Engineer: The target is a SiaC family regulatory phosphoprotein domain-containing protein from Campylobacterales: MNLFHMEQTKFTPEVFLDPEKMEMKFIGKSYPENAFEFYMPILDWIHEFFQKKNHETIKVNFEIVYFNSSSSKVFFDIFDLFEEAQADGSHIVINWIYDSDNDTAEEAGEDFRDDFENLTINLIGK

The starting nanobody, numbered sequentially, is: QVQLQESGGGLVQPGGSLRLSCAASGTDFSTLRLGWYRQAPGKERELVASITRYGYTRYAESVEGRFTISRDNVKNTLYLQMNSLKPEDTAMYYCRDIRSDSWGQGTQVTVSS

A model of the two together, with the target as the first chain:
Amino acid sequence: MNLFHMEQTKFTPEVFLDPEKMEMKFIGKSYPENAFEFYMPILDWIHEFFQKKNHETIKVNFEIVYFNSSSSKVFFDIFDLFEEAQADGSHIVINWIYDSDNDTAEEAGEDFRDDFENLTINLIGK
Amino acid sequence: QVQLQESGGGLVQPGGSLRLSCAASGTDFSTLRLGWYRQAPGKERELVASITRYGYTRYAESVEGRFTISRDNVKNTLYLQMNSLKPEDTAMYYCRDIRSDSWGQGTQVTVSS
């Protein structure tokens, strides 16, 4: 399967999904008009990626400065896919990266970590 | 631990439809990742469809376009709408909570040719 890349816009993050390096990156702001529609191809890519057996650690970086509630729901669905993949034998490390003066982003990362007890979610303040 | 109970199986003609239900209790249903699995005689149990917390769905290639998974968080029930049924769909169908690896007891679907 191929590398997936979407460039950042004013309202949507850069998305970089690298099947060879075992890396996933989400960087920027997430205020799409239709979050489910924007993220559907990303969810489909992630689902396909985990259909293959993999023995390497998958590194996932979320560096989202601001996001709306509909994007938050999609992030829950993405983390659900990660938890499913981990239950099926994948090893996943998630980095939630935020500016240390951004209390809203820090709190969101804490909430995701609390909801996904079986995932490794590192909160990284900058 | 989640408790899962399937229902809605039965005997149906090829081309027919059935709707399976899976009632869940013992945990907050709205947080579950749920799936339908099936096991035909002499075969391994296989994924049919799954659904995430906020509704992302996936399907086995063999059922895509014919089956629809859905969830009702008010009724704490997972559904599988099965249309255009084929003899190959004959199996015991199981509901699963993927996070806890909990399974229901199953409901039999038989498609007679």

Analyst: All structures and outcomes here are computed predictions, and none has been checked by experiment.

Engineer: The first mutant changes the binder's T to R at position 52, G to N at 55 and R to T at 58. What happens?

Analyst: In CDR2, T52 hydrogen-bonds to target D77, G55 grazes it, and R58 meets target H47 and E84. Computed binding goes down sharply, leaving no reliable pose. Larger residues may crowd D77, but no replacement can be blamed alone.

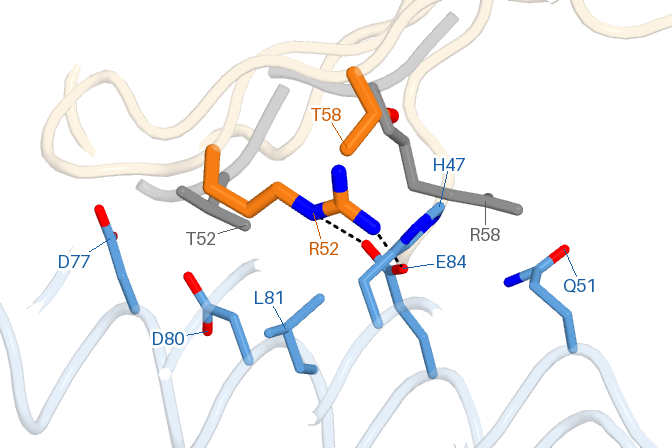
T to R at position 52 and R to T at 58, old side chains gray and new orange, with target H47, D77 and E84 in blue. Throughout, dashed lines are the polar contacts of just the one model drawn; the text counts only contacts that most of the models share.

Engineer: What about Y to E at position 56?

Analyst: This CDR2 tyrosine lies against target M40, L43, H47 and L81 and hydrogen-bonds to D44. The replacement is predicted to be strongly deleterious, with no dependable placement. Glutamate probably suits neither the hydrophobic patch nor its acidic neighbour.

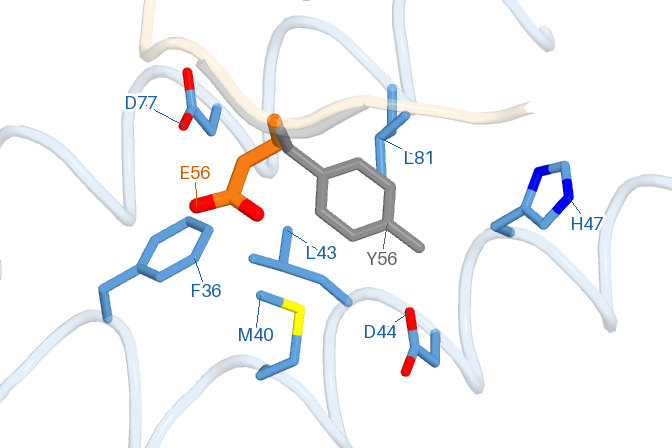
Y to E at position 56, overlaid on the baseline pose near target M40, L43 and D44.

Engineer: And R to H at position 33, Y to D at 54 and R to Y at 99?

Analyst: R33 in CDR1 pairs with target D80 and E83, R99 in CDR3 with E83, and Y54 rests against target K73, F76 and D77. The modelled interface deteriorates severely, and the pose is uncertain. Losing two arginines and adding an acid likely mismatches this acidic surface.

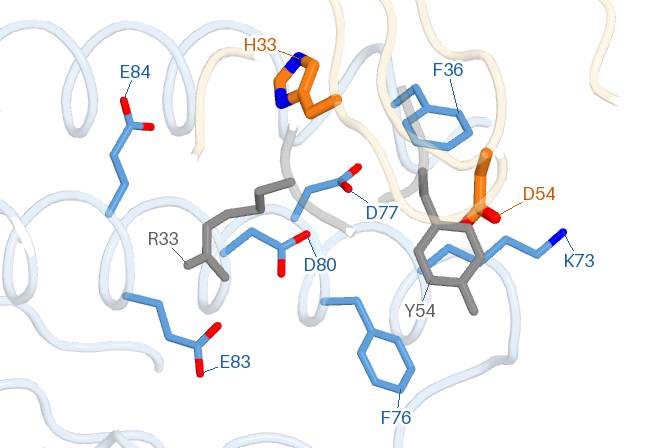
Y to D at position 54 and R to H at 33, near target F76, D77 and D80.

Engineer: How about R to K at position 53 with R to Q at 58?

Analyst: R53 forms salt bridges with target D80 and D115, and R58 with target E84. This is expected to be a much weaker binder, without a settled pose. Lysine keeps the charge but may not span both acids, though its effect isn't isolated.

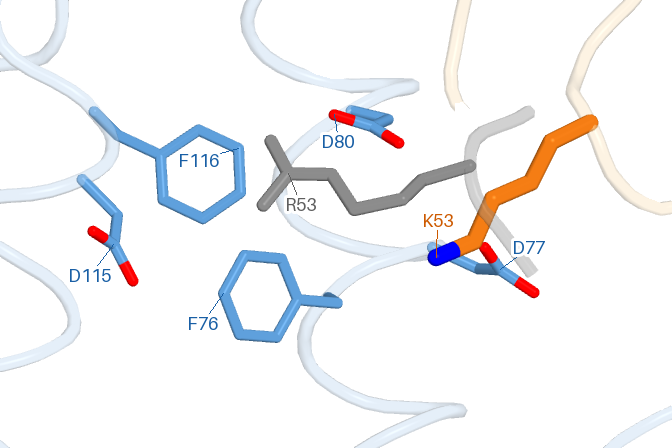
R to K at position 53, beside target F76, D80 and D115.

Engineer: What of T to R at position 31 with R to W at 58?

Analyst: T31 in CDR1 has no lasting contact, while R58 engages target H47 and E84. Computed binding goes up, and both replacements enter the baseline. R31 forms a salt bridge with target D115, W58 keeps the contact and hydrogen bond with H47, and binder Y54 reaches target F36. These gains may outweigh the lost E84 bridge, but either replacement could be responsible.

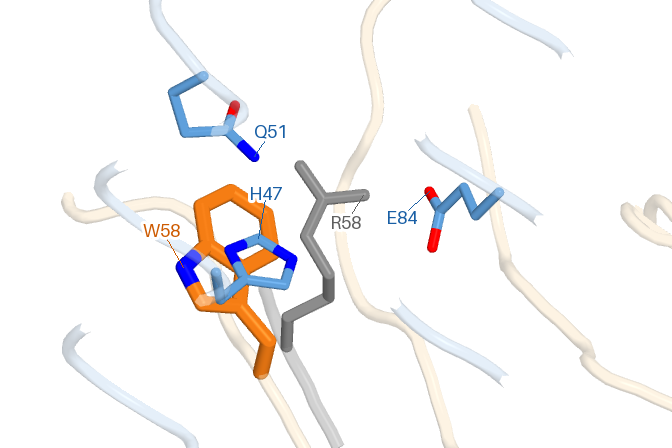
R to W at position 58, beside target H47, Q51 and E84.

Engineer: Next, Y to L at position 56 with W to S at 58?

Analyst: Y56 covers the patch around target M40 and L43, and W58 leans on target H47. The pair is predicted to be highly deleterious, and its placement is unresolved. Removing both rings probably sacrifices too much contact surface.

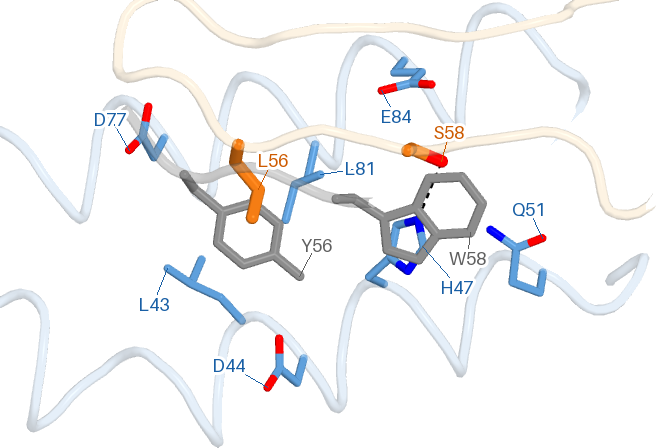
Y to L at position 56 and W to S at 58, near target L43, H47 and L81.

Engineer: And R to Y at position 99 alone?

Analyst: R99 now pairs with target E83 and D115 and hydrogen-bonds to the D115 backbone. Computed binding drops steeply, with no trustworthy pose. A neutral ring apparently cannot replace a positive charge between these acids.

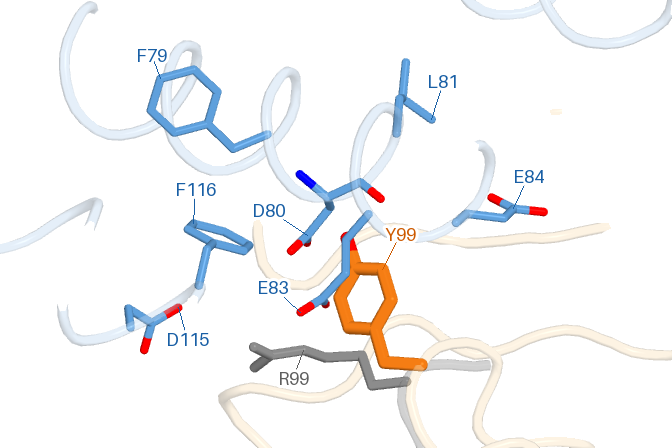
R to Y at position 99, overlaid on the baseline pose near target E83 and D115.

Engineer: What does Y to H at position 54 do?

Analyst: Y54 touches target F36, K73, F76 and D77. The modelled interface deteriorates. Histidine keeps K73 and D77, including a backbone hydrogen bond, but loses both phenylalanines, probably because its ring is smaller and more polar.

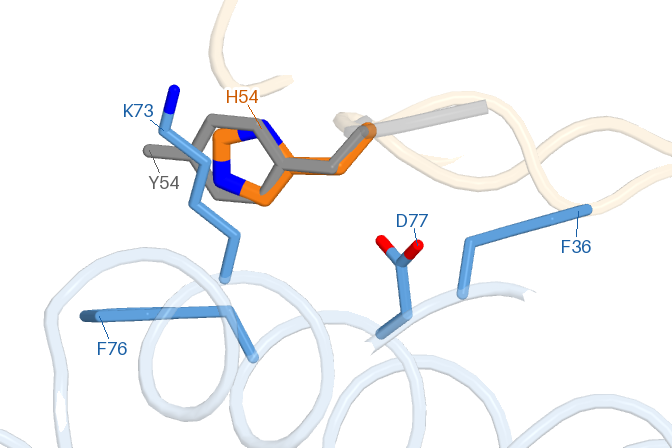
Y to H at position 54, among target F36, K73, F76 and D77.

Engineer: And Y to R at position 56?

Analyst: Y56 contacts target M40, L43, D44, H47 and L81. The mutant is expected to be a far weaker binder. Arginine forms a salt bridge with D44 but loses the packing, although binder W58 picks up L43 and L81. A charge pair seems a poor trade for covering this hydrophobic patch.

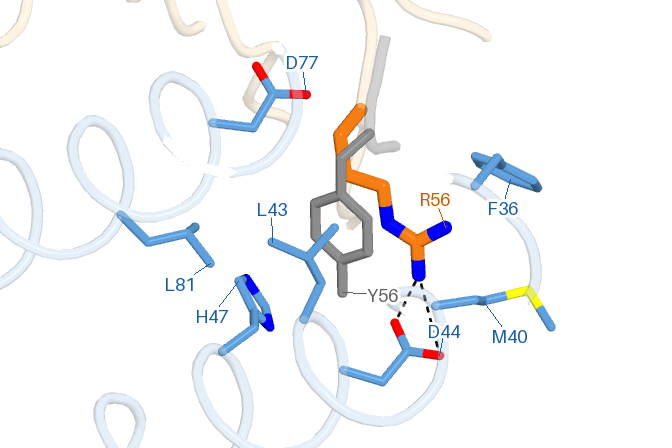
Y to R at position 56, near target M40, L43 and D44.

Engineer: What about R to T at position 31 with Y to L at 56?

Analyst: R31 pairs with target D115, and Y56 spans the patch and hydrogen-bonds to target D44. Computed binding goes down markedly. The D115 bridge disappears, and leucine touches target F36, M40 and L43 while giving up D44, H47 and L81. Either loss could matter.

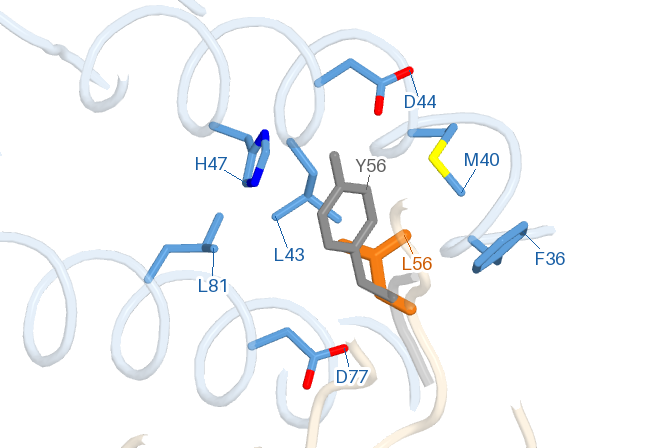
Y to L at position 56, near target F36, M40 and L43.

Engineer: Then G to S at position 55 with W to R at 58?

Analyst: G55 brushes target D77, and W58 sits against target H47. The combination is predicted to be deleterious. Serine adds no clear contact of its own, while R58 keeps H47 and regains its bridge to target E84, which binder I98 stops touching. These contacts don't clearly explain the decline.

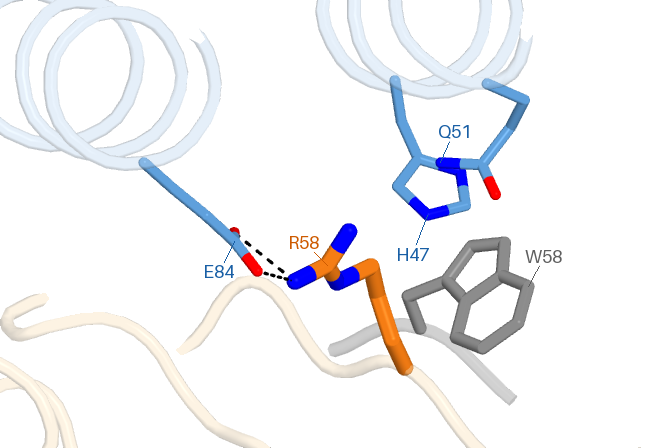
W to R at position 58, beside target H47 and E84.

Engineer: How about G to A at position 55, Y to S at 56 and W to F at 58?

Analyst: The old residues respectively skim target D77, cover the hydrophobic patch and meet target H47. Computed binding goes down. S56 trades the patch for a hydrogen bond to D77, while F58 contacts target L43, H47 and L81, perhaps compensating in part.

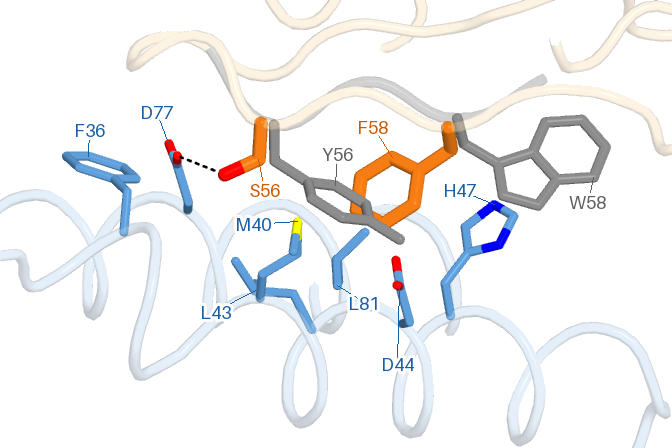
Y to S at position 56 and W to F at 58, near target L43, H47 and D77.

Engineer: And R to Y at position 31, Y to P at 56 and R to I at 99?

Analyst: Both arginines pair with target D115, R99 also with target E83, and Y56 occupies the patch. The modelled interface deteriorates greatly, with no convincing pose. Losing R99 may be enough, and proline could also distort CDR2.

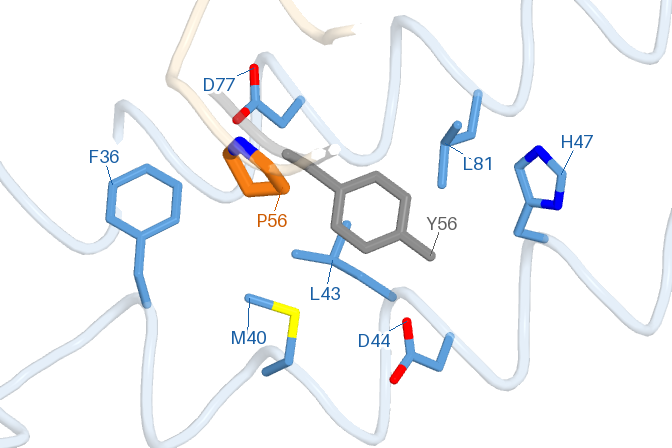
Y to P at position 56, overlaid on the baseline pose near target M40 and L43.

Engineer: What of S to Y at position 50 with R to I at 53?

Analyst: S50 in CDR2 just reaches target H47, while R53 lies against target F76 and bridges D80 and D115. This is expected to be a much weaker binder, and its position is unclear. Lost salt bridges or crowding by tyrosine could explain it.

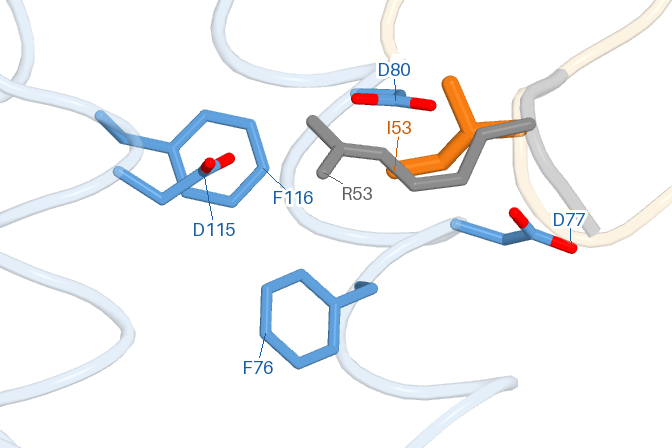
R to I at position 53, overlaid on the baseline pose near target F76, D80 and D115.

Engineer: And R to W at position 53 with W to G at 58?

Analyst: R53 holds those same target aspartates, and W58 contacts target H47. The mutant is predicted to be severely deleterious and cannot be placed reliably. Tryptophan carries no charge and glycine no side chain, so both sites probably suffer.

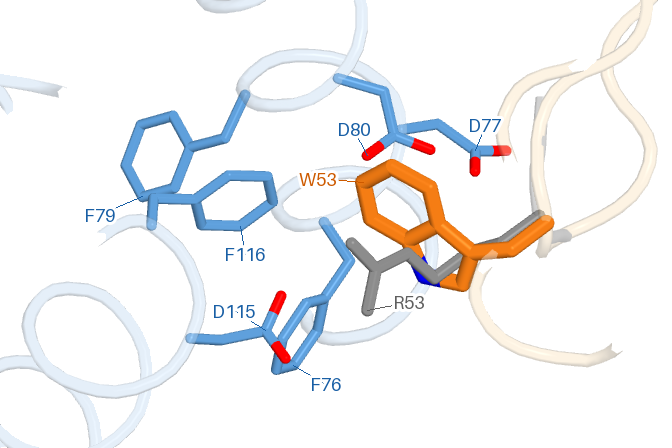
R to W at position 53, overlaid on the baseline pose near target F76, D80 and D115.

Engineer: What about R to F at position 33, T to S at 52 and Y to L at 56?

Analyst: R33 now touches target D80 and pairs with E84, T52 meets target D77 and D80, and Y56 covers the patch. Computed binding falls heavily, leaving the pose undetermined. Lost charge and reduced packing may both contribute.

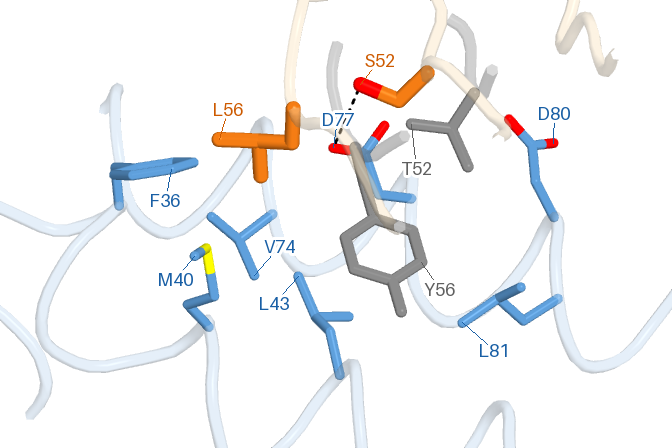
Y to L at position 56 and T to S at 52, near target M40, L43 and D77.

Engineer: And R to K at position 33, Y to F at 56 and I to F at 98?

Analyst: R33 and CDR3's I98 both contact target E84, while Y56 hydrogen-bonds to target D44 beside the patch. The modelled interface improves, and all three join the baseline. K33 keeps the E84 bridge and lies along target D80 and L81, and F98 stays against E84. F56 nestles among target F36, Y39, M40, L43, V74 and D77, while binder W58 takes over the D44 hydrogen bond and adds target L43 and L81. Dropping the hydroxyl may let the ring settle into more hydrophobic surroundings, but the credit can't be divided.

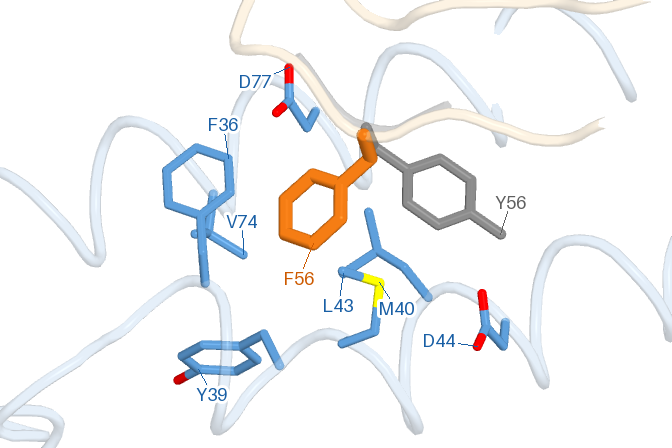
Y to F at position 56, among target F36, Y39, M40, L43 and V74.

Engineer: What does F to M at position 56 do?

Analyst: F56 sits in that largely hydrophobic site around target M40. The replacement is predicted to be beneficial and is kept. Methionine retains only target F36, M40 and L43, and binder R53 loses a backbone hydrogen bond to target D77. However, binder T52 regains target D80, and binder Y54 regains F36. A flexible, unbranched side chain may let the loop fit better.

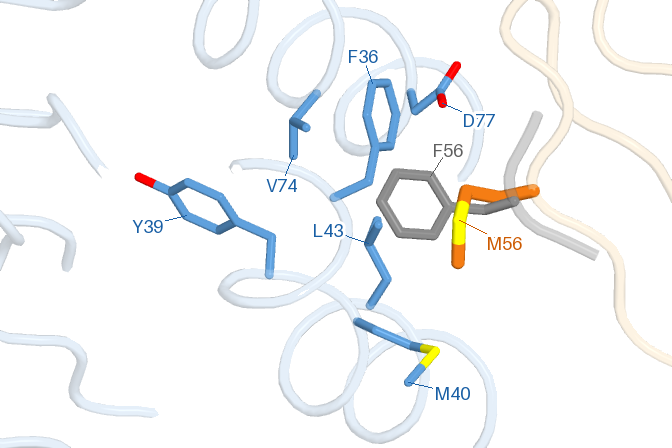
F to M at position 56, near target F36, M40 and L43.

Engineer: Which design is best overall?

Analyst: The one carrying R31, K33, M56, W58 and F98. It has a confidently modelled interface and is expected to be a far stronger binder than the start: QVQLQESGGGLVQPGGSLRLSCAASGTDFSRLKLGWYRQAPGKERELVASITRYGMTWYAESVEGRFTISRDNVKNTLYLQMNSLKPEDTAMYYCRDFRSDSWGQGTQVTVSS

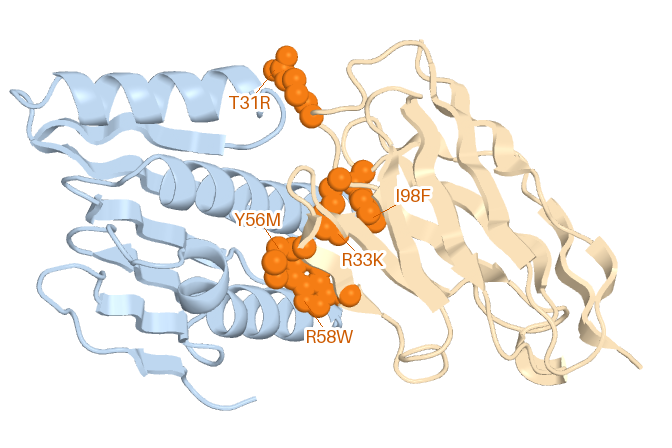
The final complex, target pale blue and binder pale orange, with side chains that differ from the start as orange spheres.

Engineer: So what does this target want from a binder?

Analyst: The predictions favor positive side chains facing its acids: binder R31, R53 and R99 around target D115, R53 also at target D80, R99 also at target E83, and K33 at target E84. Of these, only R99 is shown to matter by a single replacement.

They also favor hydrophobic coverage from CDR2: tyrosine at 54 against target F36 and F76, methionine or, less well, an aromatic ring at 56 against target M40 and L43, and tryptophan at 58 against target H47. The best design keeps threonine at 52 and glycine at 55 beside target D77.

They argue against a charge at 56, histidine at 54 and giving up the arginines at 53 or 99. Hydrophobicity alone may not suffice at 56, since every mutant with leucine there fares poorly, though always alongside other replacements.